Side-chain edits in a minibinder against an Aeromonas veronii substrate-binding protein

This site asks a binder to cover aromatic side chains, accommodate the charged groups beside them and satisfy the backbone of an exposed strand. The target is a transporter substrate-binding domain-containing protein from Aeromonas veronii, possibly just one domain of it, and the binder has 68 residues. All structures and outcomes here are computed, so each verdict reflects a predicted interface and no measured affinity.

Target sequence: MLTTLKAAGHPDLRVSYQPWPRGLKNIELGNAIAAFPFTWTNERSNTLLFSTPIAFDIQSWYTTPDKKGLESPPWQQKTACVPKGWFSDAIERVTIEQKLIVRTTNRLNQCVELLKKGKVDLVPINDTSKKNLSEEDNAALYRLSLFRQNVTFYLVTARNEEGKMFIRDFNKEWMTPAN

Starting binder: MSEEERKLIKRIVKLLARLLKKYPDVFIKIRYDGNVWLVIRASEGGLEFSEDFPEDLKKAFKEGWEEQ

Computed backbone of the complex, before any changes:
Amino acid sequence: MLTTLKAAGHPDLRVSYQPWPRGLKNIELGNAIAAFPFTWTNERSNTLLFSTPIAFDIQSWYTTPDKKGLESPPWQQKTACVPKGWFSDAIERVTIEQKLIVRTTNRLNQCVELLKKGKVDLVPINDTSKKNLSEEDNAALYRLSLFRQNVTFYLVTARNEEGKMFIRDFNKEWMTPAN
Amino acid sequence: MSEEERKLIKRIVKLLARLLKKYPDVFIKIRYDGNVWLVIRASEGGLEFSEDFPEDLKKAFKEGWEEQ
């Protein structure tokens, strides 16, 4: 656990750069009026208001070049590695429909290391996140054509009167061409 | 980070800086994972980053904040 090691006072442990934007499965705004970036989910929509889209991305599934056979479904009993907090409705749907075994890590680069070692078969990666991987990690990836998904990111607020006013003002300013 | 990502962050932050003038008593919080977070406040003059906040992102947020 990265947090436990950092708490033990070992500052030479590197915290890998995490791609932005990222969604959290559960968010507590506390006294905050808003937060970003977030993907839309049914669960989140019950408790949060969502702005107009603020960013777009594309998520593809990746393996290693020696596993190009994964272009042919089904992926039954193959293992997917998904970094903690990266699940979306689209990723979850693929894991369920393809009957994938899911493993979780704290960081994307840890999933890529497991993939390179043959410990997992598949990793879902956003284009933005892939650009932040090292040249070595990128060279190890083979992009699969199946289940490619558009990803939309939003600003969110709590479902209260102040949040409604803030998101309305945000949307108005965001959609103004001069900004 | 990519140039597109930097431009997006700068655009968002500039807009939020203007908007928070209308909401001086509140703040915006951004969380990436556990201990990586940012708080944006108008009433206290700026940005507060967690200790582990990525440097590339921090620079982009600061640039956007300063360009308002």
């Amino acid at each position: 656990m990265l947090t436990t090691l950092k708490a033990a006072g070992h500052p030479d442990l590197r915290v890998s750069y995490q791609p932005w934007p990222r969604g959290l499965k559960n968010i507590e705004l506390g006294n905050a009026i808003a937060a970003f970036p977030f993907t839309w989910t049914n669960e989140r929509s019950n408790t949060l208001l969502f702005s107009t889209p603020i960013a777009f991305d594309i998520q593809s599934w990746y393996t290693t070049p020696d596993k190009k056979g994964l272009e042919s479904p089904p992926w039954q009993q193959k293992t997917a590695c998904v970094p903690k907090g990266w699940f979306s409705d689209a990723i979850e749907r693929v894991t369920i429909e393809q009957k994938l075994i899911v493993r979780t890590t704290n960081r994307l680069n840890q999933c890529v290391e497991l993939l390179k070692k043959g410990k997992v078969d598949l990793v879902p990666i956003n284009d933005t996140s892939k650009k932040n991987l090292s040249e070595e990690d990128n060279a190890a990836l083979y992009r699969l054509s199946l289940f490619r998904q558009n990803v939309t990111f939003y600003l969110v607020t709590a479902r209260n009167e102040e949040g409604k006013m803030f998101i309305r003002d945000f949307n108005k300013e965001w959609m103004t061409p001069a900004n | 980070m990519s140039e597109e990502e930097r431009k997006l962050i700068k655009r968002i932050v500039k807009l939020l800086a203007r908007l928070l003038k209308k909401y001086p008593d509140v703040f915006i919080k951004i969380r990436y994972d556990g201990n990586v977070w940012l708080v944006i406040r108008a009433s206290e003059g700026g940005l507060e980053f967690s200790e582990d906040f990525p440097e590339d992102l921090k620079k982009a947020f600061k640039e956007g904040w300063e360009e308002q």

The binder's first helix lies across target F36, F166, F170 and W174, while its first strand pairs with target I33 and A34. Each mutant is built on the incumbent, the best design so far, and compared with it. Edits always refer to the binder.

The first mutant is L16->H + P54->A. Binder L16 nestles among target F36, F166 and F170, while binder P54 is in a loop with no lasting target contact. The pair ranks worse, and the complex cannot be modelled reliably. A polar histidine among phenylalanines is the likelier problem, though the proline edit may contribute.

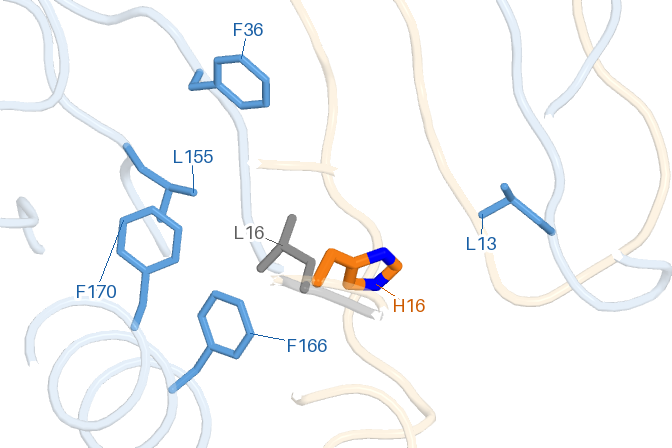
L16->H near target F36, F166 and F170, with the old side chain gray, the new one orange and target residues blue. The close-ups each come from a single predicted structure, whose polar contacts are dashed; the text goes by what most predictions agree on, which may be fewer bonds.

Next comes L15->V + F27->K. Binder L15 rests against target F170, E173 and W174, and binder F27 touches target N31 and A32 while pairing its backbone with target I33. This mutant ranks better and becomes the incumbent. The valine keeps its neighbours, and the lysine loses target A32 but retains the pairing. The binder resettles, bringing its L19 against target E173 and its E4 into a salt bridge with target K131. A smaller helix residue may allow closer seating, but neither edit is isolated.

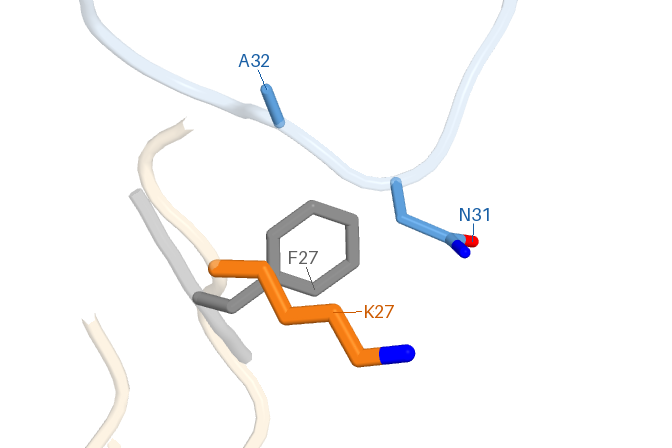
F27->K beside target N31 and A32.

In R11->Y + D33->T, binder R11 lies against target W174 and hydrogen-bonds to its backbone, while binder D33 only grazes target Y17. Predicted affinity is lower. Tyrosine preserves both interactions, threonine finds no regular partner, and binder E4 loses its salt bridge. These differences do not clearly explain the decline.

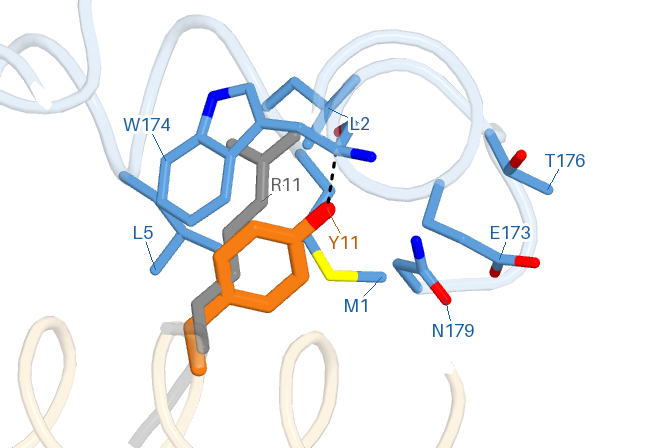
R11->Y near target E173, W174 and N179.

R11->H + Y23->H replaces the same arginine along with binder Y23, which leans on target F166 and hydrogen-bonds to target D169 and the M165 backbone. The mutant scores below the incumbent. Binder H11 touches target W174 without the hydrogen bond, and binder H23 disengages. Shorter reach may matter, but the cost cannot be assigned to either edit.

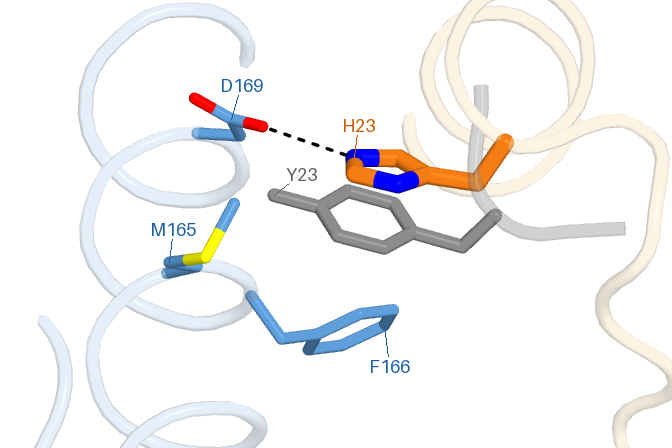
Y23->H beside target M165, F166 and D169.

I12->Y + Y23->L again removes that tyrosine's hydrogen bonds, and also changes binder I12, which sits against target F36 and W174. The result is a far poorer predicted binder, with no dependable placement on the target. A rigid, hydroxyl-bearing ring at position 12 plausibly crowds the aromatic patch, although this pair alone cannot show it.

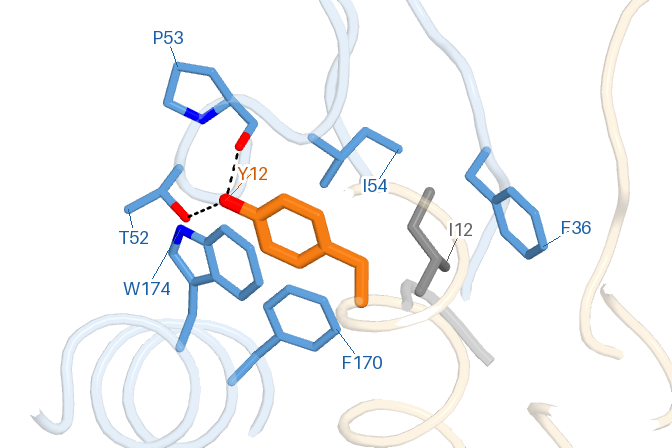
I12->Y among target F36, I54, F170 and W174.

R11->K + I30->V alters the arginine at target W174 and a strand residue touching target F36. The edits are predicted to be tolerated, and the incumbent stays. Lysine contacts target W174 and N179, and valine still reaches target F36. The arginine's hydrogen bond and the binder E4 salt bridge both disappear, so neither seems essential, though new backbone pairing of binder K29 with target F36 may compensate.

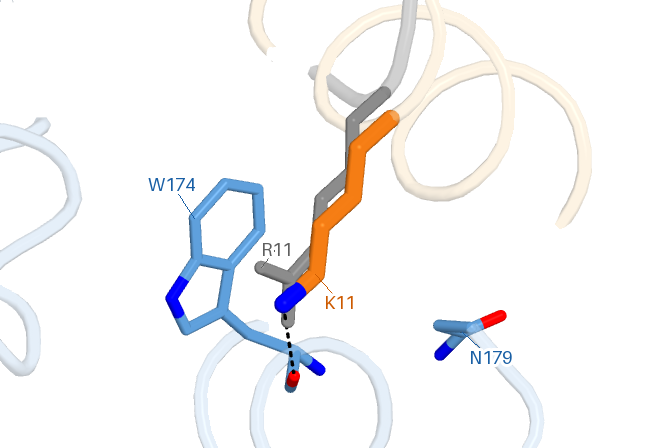
R11->K beside target W174 and N179.

With V15->I + K27->F, the valine against target F170, E173 and W174 grows, and the lysine beside target N31 reverts to phenylalanine. This ranks worse. Isoleucine adds target N179 and phenylalanine regains target A32, yet binder L19 loses target E173. The result supports the incumbent's valine and lysine as a pair without separating their effects.

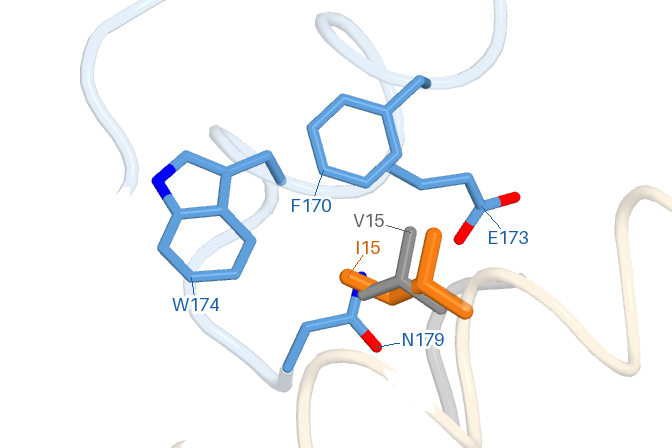
V15->I near target F170, E173, W174 and N179.

Y23->L now appears alone, replacing the ring that meets target M165, F166 and D169. The ranking is essentially unchanged, and the edit is not kept. Leucine makes no persistent target contact, so the tyrosine's hydrogen bonds appear dispensable. That points to I12->Y as the main liability when the two were combined.

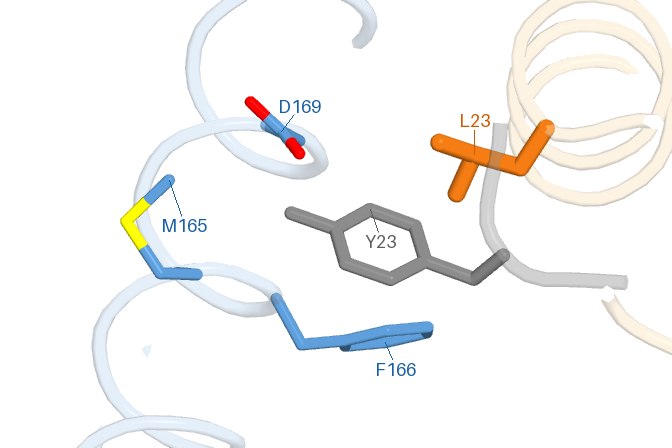
Y23->L beside target M165, F166 and D169.

V15->F puts a ring where the binder's valine meets target F170, E173 and W174. It is predicted to be damaging. Phenylalanine no longer contacts target F170, binder R11 loses its hydrogen bond and binder L19 parts from target E173. Bulk here probably displaces the helix, at a cost that extra strand pairing with target F36 does not repay.

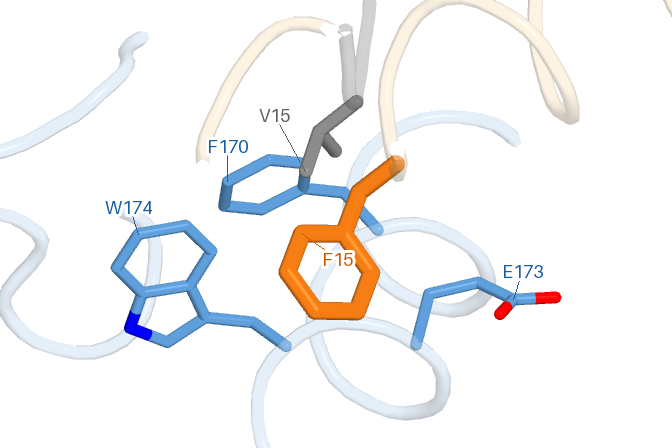
V15->F near target F170, E173 and W174.

I12->M changes the binder residue lying against target F36 and W174. It scores level with the incumbent, which is retained. Methionine also reaches target I54 and F170. A flexible nonpolar chain seems to fit where tyrosine probably does not, but its extra contacts bring no predicted gain.

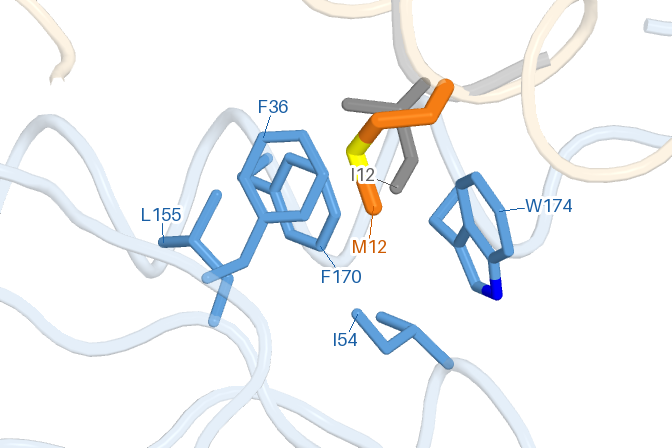
I12->M among target F36, I54, F170 and W174.

I30->L swaps the binder isoleucine on target F36 for its isomer. Predicted affinity falls. Leucine only brushes that ring, whereas valine maintained the contact. Shape seems to matter more than size, with leucine's branch point perhaps poorly placed for this surface.

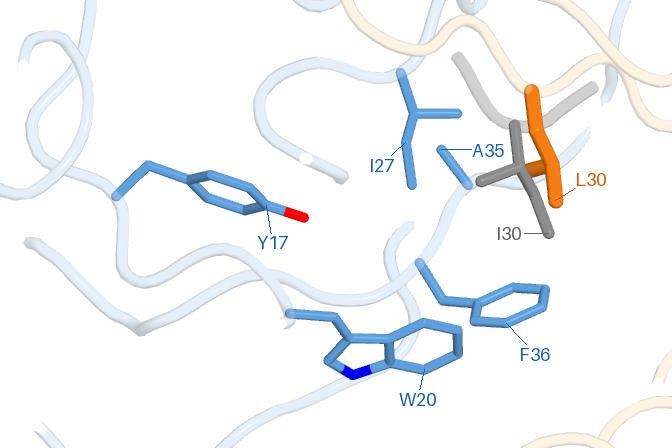
I30->L near target Y17, A35 and F36.

In L19->F + D33->S, binder L19 spans target F166, D169, F170 and E173, while binder D33 is marginally in touch with target Y17. The mutant is a poorer predicted binder. Phenylalanine meets only target L29 and D169, serine has no consistent partner, and binder K22 comes near the similarly charged target K172. Lost aromatic contact is a plausible cause, though the serine edit cannot be excluded.

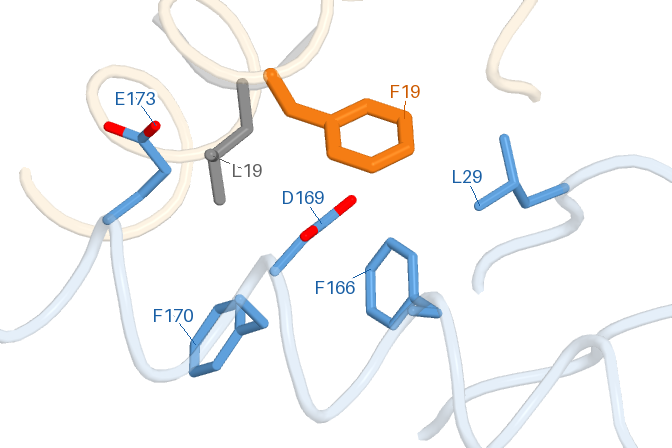
L19->F near target L29, F166, D169 and F170.

V26->W enlarges a binder strand residue that touches target I33. Predicted affinity holds about steady, so valine stays. Tryptophan lies instead against target E162, M165 and F166, suggesting that this edge has room for bulk but offers little reward for it.

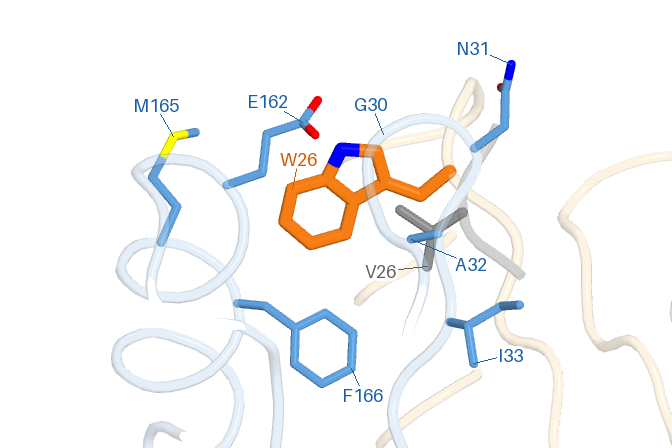
V26->W near target I33, E162, M165 and F166.

K29->I edits a binder lysine that skims target A32, A34 and A35. It scores above the incumbent and takes its place. Isoleucine settles against target A32 and A35 and forms backbone hydrogen bonds with target A34 and F36. Binder R31 also pairs with target F36 and touches target F38, despite approaching the positive target R44. Similar pairing arose earlier without a better ranking, so the benefit likely involves the side chain itself, which favors strand geometry and suits nonpolar alanines.

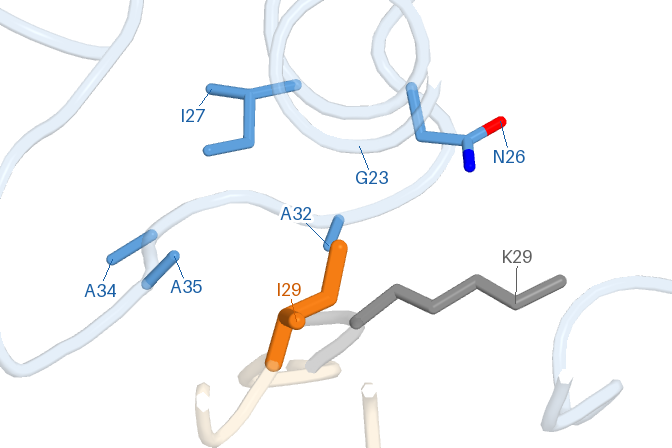
K29->I beside target A32, A34 and A35.

I30->M + V39->Y changes the binder residue on target F36 and a valine in the binder's second strand that hardly reaches target V15. The pair is predicted to be advantageous and is carried forward. Methionine keeps target F36, while tyrosine lies against target N26 and hydrogen-bonds to it. Binder I12 gains target F170 as binder L8 leaves target W174. The new polar contact is an attractive explanation, but neither edit is tested alone.

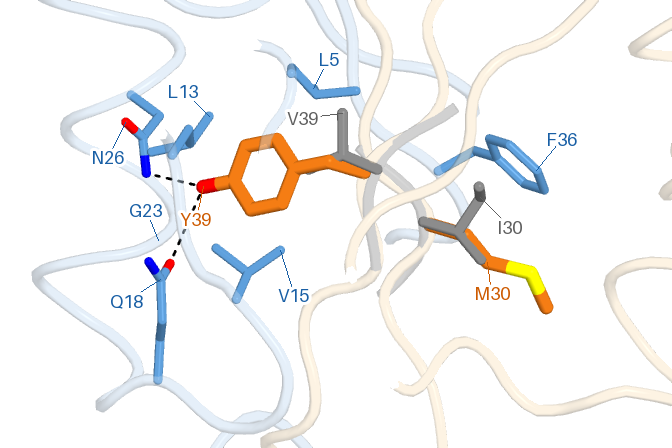
V39->Y and I30->M near target V15, N26 and F36.

That mutant is the overall best. It carries L15->V + F27->K + K29->I + I30->M + V39->Y, has a confidently modelled interface and ranks far better than the start.

Final binder: MSEEERKLIKRIVKVLARLLKKYPDVKIIMRYDGNVWLYIRASEGGLEFSEDFPEDLKKAFKEGWEEQ

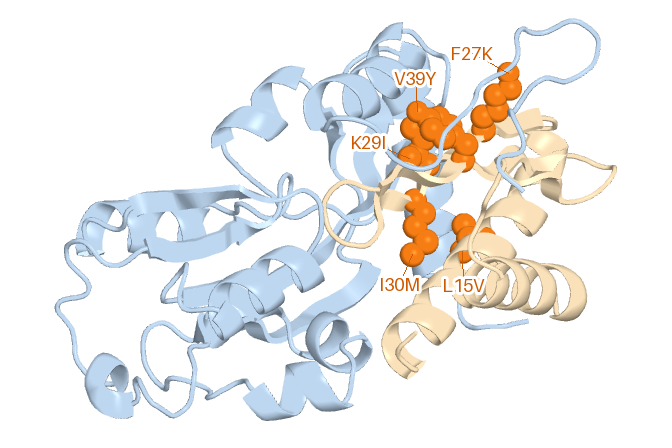
The final complex, with the target pale blue, the binder pale orange and side chains that differ from the start as orange spheres.

The predictions favor aliphatic side chains on the binder helix facing the target's aromatic patch: isoleucine or methionine at 12, a small valine at 15 and leucine at 19, with leucine retained at 16. Phenylalanine at 15 is disfavored. Tyrosine at 12, histidine at 16 and phenylalanine at 19 also look risky, though each was tried only with another edit.

Along the target's exposed strand, the predictions favor continuous backbone pairing, with binder isoleucine at 29 over the target's alanines. Binder position 30 should keep contact with target F36, as isoleucine, valine and methionine do, and avoid leucine. Lysine at binder position 27 and tyrosine at 39, the latter reaching target N26, belong to favored pairs. Binder positions 23 and 26 allow more freedom, and 11 appears to accept arginine or lysine. Overall, the modelled site rewards a close nonpolar fit beside a well-paired strand more than added bulk.